Researcher: How does a small binder hold on to a surface that combines greasy side chains, charged neighbours and backbone groups in need of hydrogen bonds? That is the problem posed by this site on a universal stress protein from Actinomycetota.

The target sequence is: MPFERILVAVDGSESSNRALAKALELASLTGAELHALAVEGPLPAYAATVGEVDEVKREKDAFFRRLASGVRARADAAGVPIAVDIRPGHAAELIVRVAAERGADLIVLGRRGHFLRDHLLGSTADRVTESADCPVMIVK

The starting 67-residue minibinder is: SIEEIFKEIEEIVEKIPEENLEKIIKFLKKKFGIKKIKTKKQIASALFLAKVLVNPEKFEKALKIVR

A model of the two together, with the target as the first chain:
Amino acid sequence: MPFERILVAVDGSESSNRALAKALELASLTGAELHALAVEGPLPAYAATVGEVDEVKREKDAFFRRLASGVRARADAAGVPIAVDIRPGHAAELIVRVAAERGADLIVLGRRGHFLRDHLLGSTADRVTESADCPVMIVK
Amino acid sequence: SIEEIFKEIEEIVEKIPEENLEKIIKFLKKKFGIKKIKTKKQIASALFLAKVLVNPEKFEKALKIVR
Repeated sequence: MPFERILVAVDGSESSNRALAKALELASLTGAELHALAVEGPLPAYAATVGEVDEVKREKDAFFRRLASGVRARADAAGVPIAVDIRPGHAAELIVRVAAERGADLIVLGRRGHFLRDHLLGSTADRVTESADCPVMIVK
Repeated sequence: SIEEIFKEIEEIVEKIPEENLEKIIKFLKKKFGIKKIKTKKQIASALFLAKVLVNPEKFEKALKIVR
């Protein structure tokens, strides 16, 4: 069977939502195991001020809980079992590591929107593609 | 069936001359955004995506590259 174990990276952006939709469609058609990874980026440096670190952490925790709940709801609506994992870390490194841990044979990523094109150098998608040991599908 | 479609694609890919594999890999990257394809099984898997999930017309264009 094609692509038996799929890892999709999600961050709540429109491009990651399209990537999730594509991964769900694949899993629905093929019966592939689907694992969603939400990567929590590092806290901004200025959040190190007294008191703001705790508030920023609570806000990020709440955001990622809502993100994971939305992913599960979409998978349930599609009739697709999904495992959802939230991990802090650097996105490209963590995606490649989790893909290897799970034996993923396809990584599905969203491309960042055109609004943020100035950060394309060293983008998560490019870095994952460089380091991954399996095919990487970039959904626009 | 899905399994029959995939088996047919695997048989087609097994007959592809080695010099044409790189052409198909570049086409799959360009048209479907699938990168880091290295093995014939991965090529067959990506072509299966093209046929049943993304666009049957793009699947036929990919097959024409190997002919």

Modeller: All the structures and effects here are computed predictions, and none is measured. At the start, the binder's helices 1 and 3 cover the target's N-terminus, and helix 3 also meets the target helix bearing L26. A binder loop runs along the target strand from V136 to I138. Each mutant is compared with the current lead, initially the starting design.

Researcher: Binder S45, in helix 3, rests against target P2 and F3. Is S45Y beneficial, detrimental or neutral?

Modeller: Detrimental, by prediction. The mutant has no reliable bound arrangement, perhaps because a rigid aromatic ring is too bulky there.

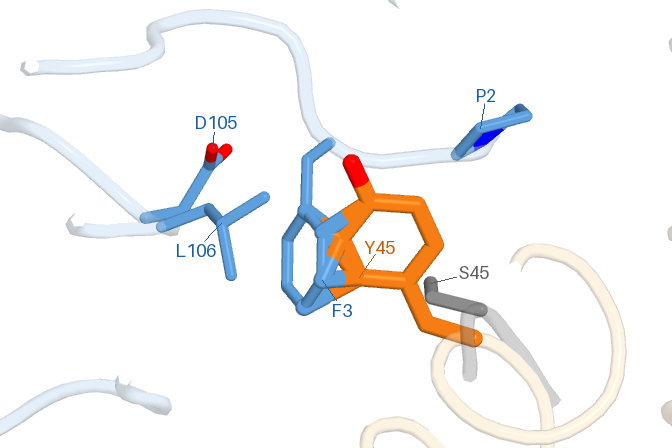
S45Y near target P2, F3, D105 and L106, with the old side chain gray, the new one orange and target residues blue. Only one of the repeated predictions is pictured each time, with dashes for its possible hydrogen bonds; the text follows the consensus of the predictions, so the two can differ.

Researcher: Would S45I, at that same contact, leave binding unaffected?

Modeller: Yes, predicted binding is essentially unchanged. Isoleucine keeps both partners, so the position seems to accept a moderate hydrophobic side chain without rewarding it.

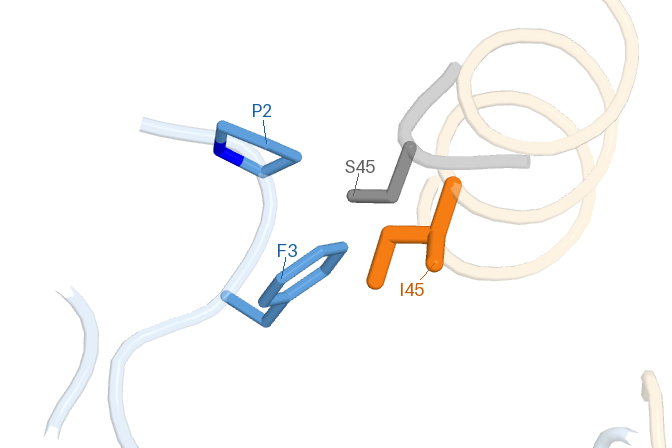
S45I beside target P2 and F3.

Researcher: Binder Q42, also in helix 3, lies against target P135. Does Q42H make a better binder?

Modeller: Yes, it is predicted to be better, and it becomes the current lead. Histidine still meets P135, and its flat ring may suit the proline's surface. Binder S45 and L53 also gain hydrogen bonds involving the backbone, with target P2 and K22 respectively, so the benefit could be partly indirect.

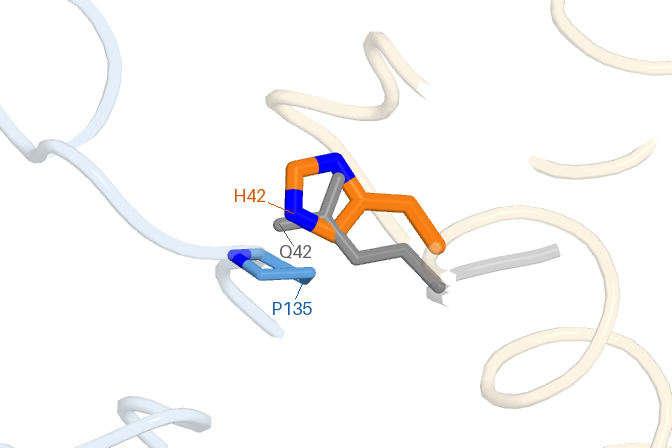
Q42H beside target P135.

Researcher: Binder K30, in helix 2, has no lasting target contact. What is the consequence of K30E?

Modeller: None, as modelled. Glutamate also stays clear of the target, which probably explains why reversing the charge matters so little.

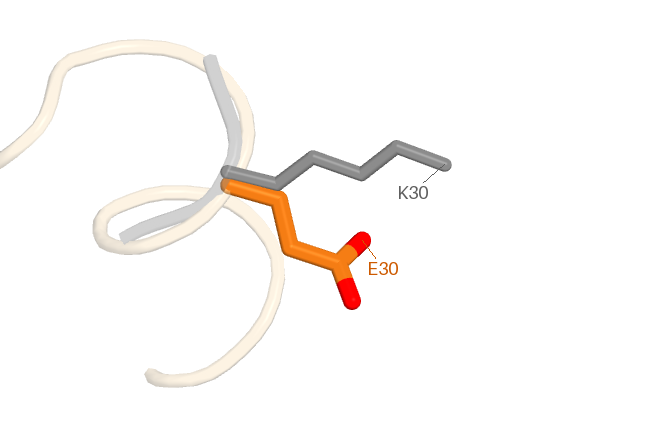
K30E, with no target residue close enough to draw.

Researcher: Take K35N, K41W and L53Y together. Loop residue K35 touches target T129 and I138 and pairs backbones with V136. In helix 3, K41 grazes target M1 and P2, while L53 meets K22, E25 and L26. Would this mutant hurt the grip?

Modeller: Yes, predicted binding weakens sharply, leaving no dependable pose. The two new aromatics might crowd the interface, but no single substitution can be blamed.

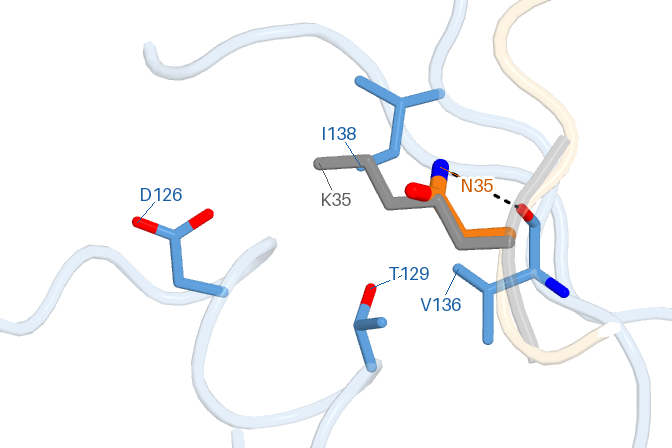
K35N near target D126, T129, V136 and I138.

Researcher: Binder I2, in helix 1, contacts target M1 and L29. Which label fits I2M?

Modeller: The prediction is detrimental. Methionine keeps M1 but loses L29, and binder S45 loses its hydrogen bond to target P2. The flexible chain may support this corner less well.

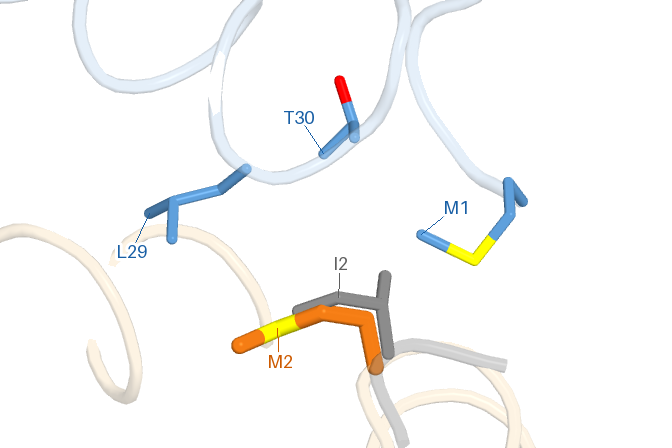
I2M near target M1, L29 and T30.

Researcher: Consider E3A, G33Q and F48R. Binder E3 in helix 1 touches target M1, loop residue G33 pairs backbones with I138, and F48 in helix 3 covers P2 and T30. Is binding unaffected?

Modeller: No, it is expected to drop steeply, and no trustworthy complex emerges. Replacing glycine could strain the loop, and arginine puts charge on a largely nonpolar patch, but these possibilities cannot be separated.

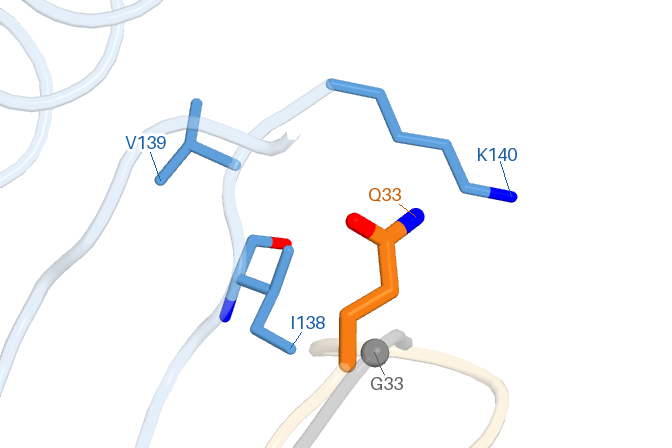
G33Q near target I138, V139 and K140.

Researcher: Binder L49, in helix 3, sits among target F3, L26 and L106. Is the L49I version better than the current lead?

Modeller: Yes, far better in the prediction, and it takes over as the current lead. Isoleucine keeps those partners and adds target M137, which binder I34 now also touches. Branching closer to the backbone may fit this hydrophobic patch well, although the contacts change little for so large a gain.

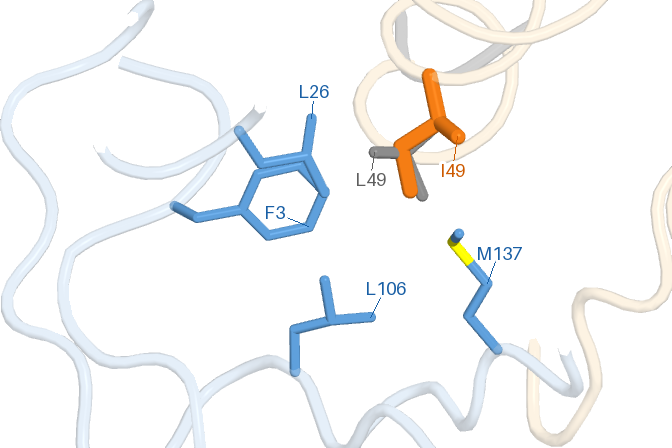
L49I among target F3, L26, L106 and M137.

Researcher: One turn along, binder L53 lies on target K22, E25 and L26. What is your word for L53Q?

Modeller: Decline, in computed binding. Glutamine only brushes target K22 and M137. Despite the charged neighbours, this spot seems to favor a nonpolar side chain against L26 and the carbon stems of K22 and E25.

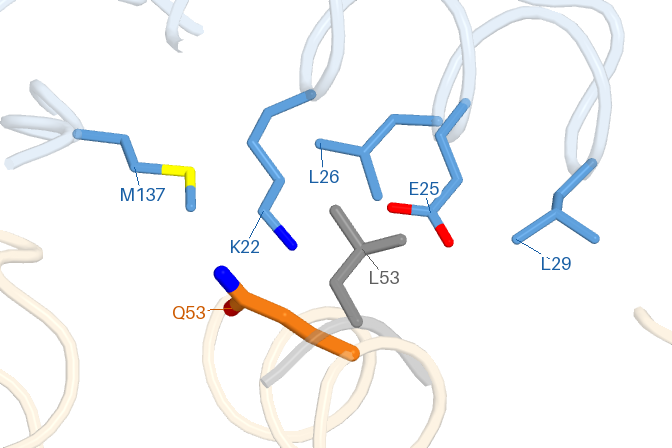
L53Q near target K22, E25, L26, L29 and M137.

Researcher: Next door, binder V52 contacts target L29. Would V52A weaken the hold?

Modeller: Yes, the predicted loss is large. Alanine scarcely reaches L29, and binder I2 loses that partner too. Binder S45 also gives up its hydrogen bond to target P2. Removing two methyl groups apparently loosens more than one contact.

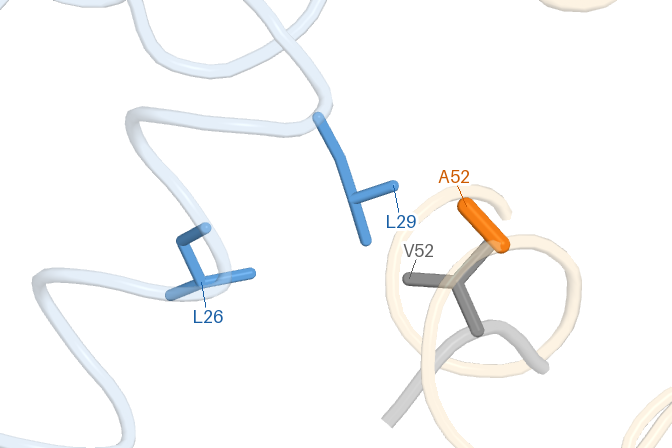
V52A beside target L26 and L29.

Researcher: Binder I43, in helix 3, makes no regular target contact. How would you label I43F?

Modeller: Detrimental, according to the prediction. Phenylalanine stays off the target too, while binder K36 stops resting against target A132. The contacts don't really explain the drop, though the ring might disturb the binder's own packing.

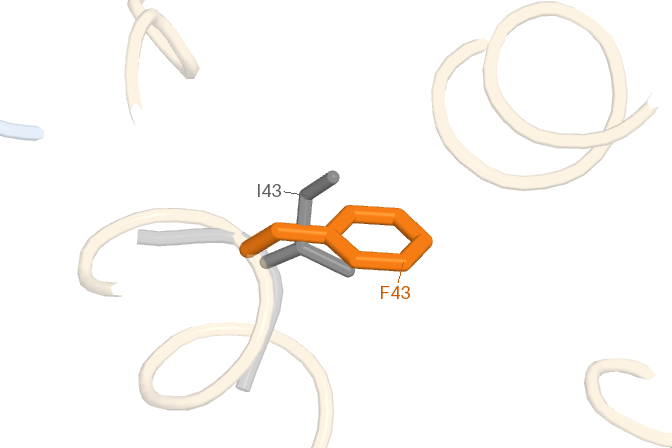
I43F, with no target residue near enough to show.

Researcher: Binder F6, in helix 1, covers target M1 and P2. Does F6Y leave binding as it is?

Modeller: Yes, essentially, as modelled. Tyrosine keeps both contacts, suggesting that the ring does the same job with or without a hydroxyl.

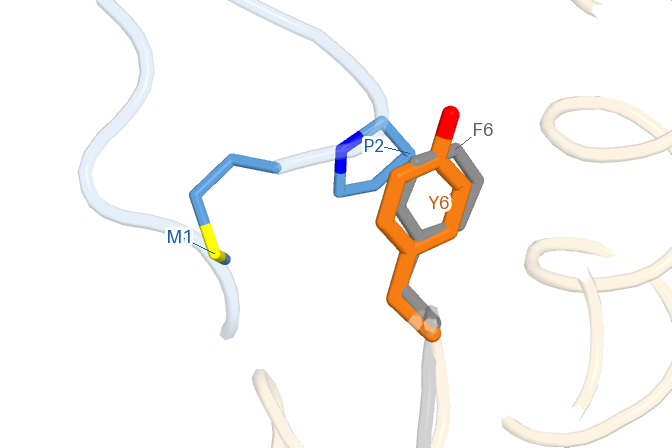
F6Y against target M1 and P2.

Researcher: Now take I2Q, S45Q and A50I. Binder I2 touches target M1 and L29, S45 meets P2 and F3 and hydrogen-bonds to P2's backbone, and A50 in helix 3 has no persistent contact. Is this a better binder?

Modeller: Yes, it is expected to be, and all three substitutions enter the current lead. Q2 keeps only target L29, Q45 retains F3 and the hydrogen bond, and I50 stays off the target. Glutamine may suit position 45 by offering both a carbon stem and an amide, but the contacts reveal no clear gain and the credit belongs to the set.

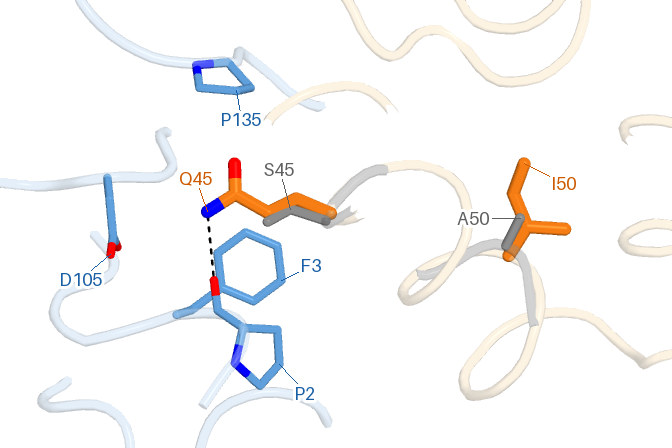
S45Q and A50I, with target P2, F3, D105 and P135.

Researcher: What about L21K, K35F and I49L? Binder L21, in helix 2, is off the interface. K35 now has a salt bridge to target D126 alongside its earlier contacts, and I49 touches F3, L26, L106 and M137. What is the effect?

Modeller: None is predicted overall. K21 stays away, F35 loses the salt bridge but keeps the packing and backbone pairing, and L49 keeps all four partners. So reaching M137 is not unique to isoleucine. Its earlier advantage may depend on context, or the other substitutions may offset its loss. The current lead stays.

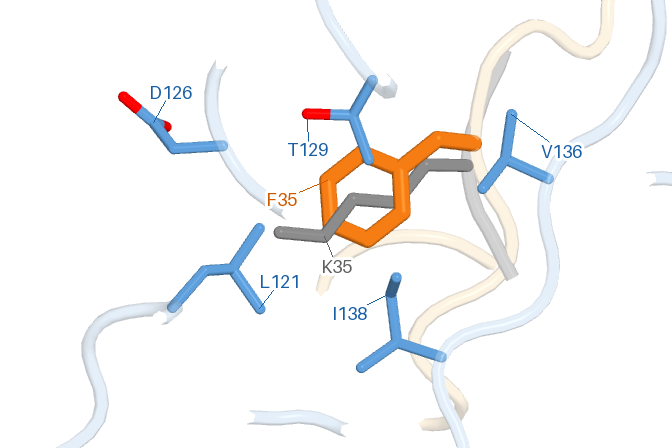
K35F near target L121, D126, T129, V136 and I138.

Researcher: Binder I25, in helix 2, has no consistent target partner. Would I25A hurt the grip?

Modeller: No, modelled binding holds steady. Alanine has no partner either, so the interface apparently does not depend on bulk here.

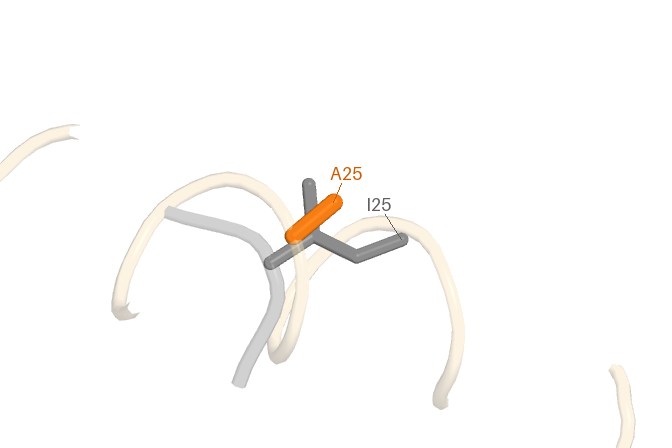
I25A, with no target residue within drawing range.

Researcher: Binder E3 touches target M1, F6 touches M1 and P2, and Q45 meets F3 and bonds to P2's backbone. Which label goes to E3Q, F6L and Q45E together?

Modeller: Strongly detrimental in the prediction, with no credible bound structure. Glutamate cannot donate the amide's hydrogen bond and may repel nearby target D105, while leucine removes an aromatic face. Neither explanation is isolated, and E3Q may contribute.

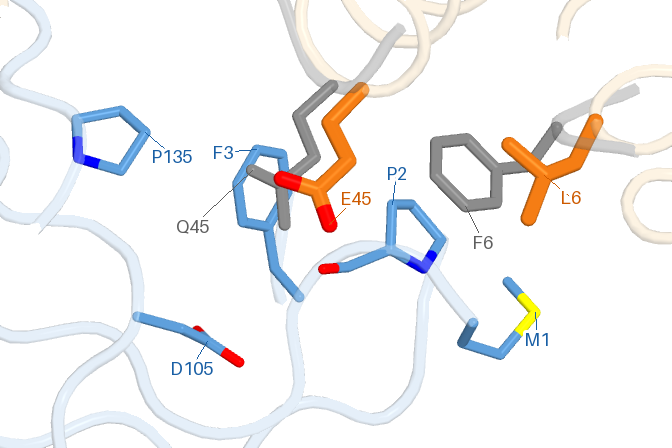
Q45E and F6L, with target M1, P2, F3, D105 and P135.

Researcher: Binder I5, in helix 1, has no stable target contact. Would I5L leave binding unaffected?

Modeller: Yes, the computed result is about the same. Leucine also stays off the target. Binder Q2 loses target L29, which suggests that this contact is dispensable.

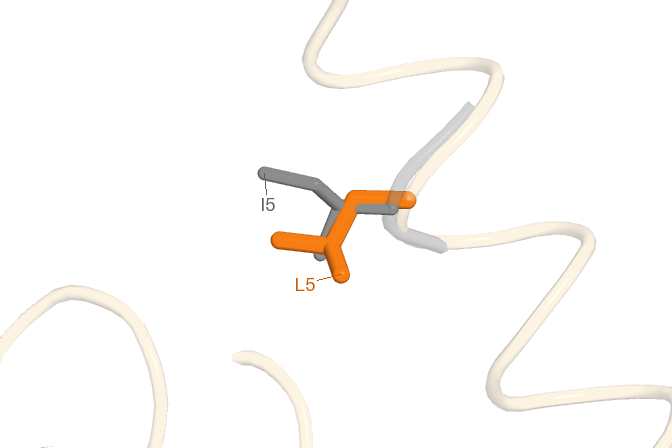
I5L, with no target residue close enough to appear.

Researcher: Which design comes out best overall?

Modeller: The one carrying I2Q, Q42H, S45Q, L49I and A50I. It is predicted to bind far better than the start, with a confidently modelled interface.

Its sequence is: SQEEIFKEIEEIVEKIPEENLEKIIKFLKKKFGIKKIKTKKHIAQALFIIKVLVNPEKFEKALKIVR

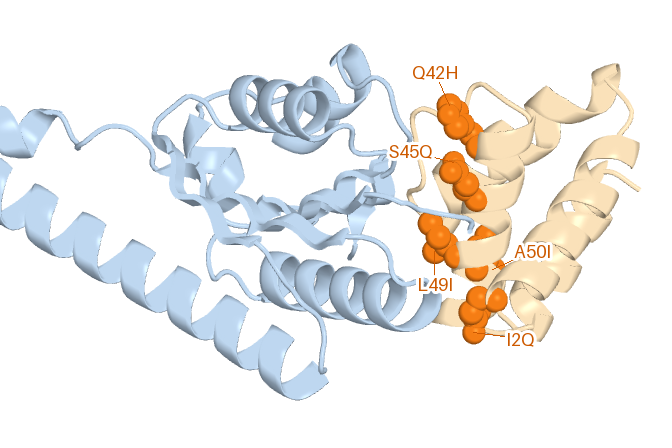
The final complex, with the target pale blue, the binder pale orange and side chains that differ from the start as orange spheres.

Researcher: So what does this target want from a binder?

Modeller: The predictions favor a closely fitted aliphatic face on helix 3: I49 against target F3, L26, L106 and M137, V52 against L29, and L53 against K22, E25 and L26. They favor histidine over glutamine at binder position 42, against target P135. Binder F6 and F48 lay rings against the target's N-terminus, with tyrosine tolerated at 6, and Q45 supplies a hydrogen bond to its backbone.

The loop holds the other side, with binder G33 and K35 pairing with the target strand and K36 bonding to the backbone of target T129, E130 and A132. The salt bridge from binder K35 appears optional.

The predictions argue against shrinking binder V52, making L53 polar, or placing methionine at 2, tyrosine at 45 or phenylalanine at 43. Charge at 45 or 48 is suspect, though seen only in combined substitutions.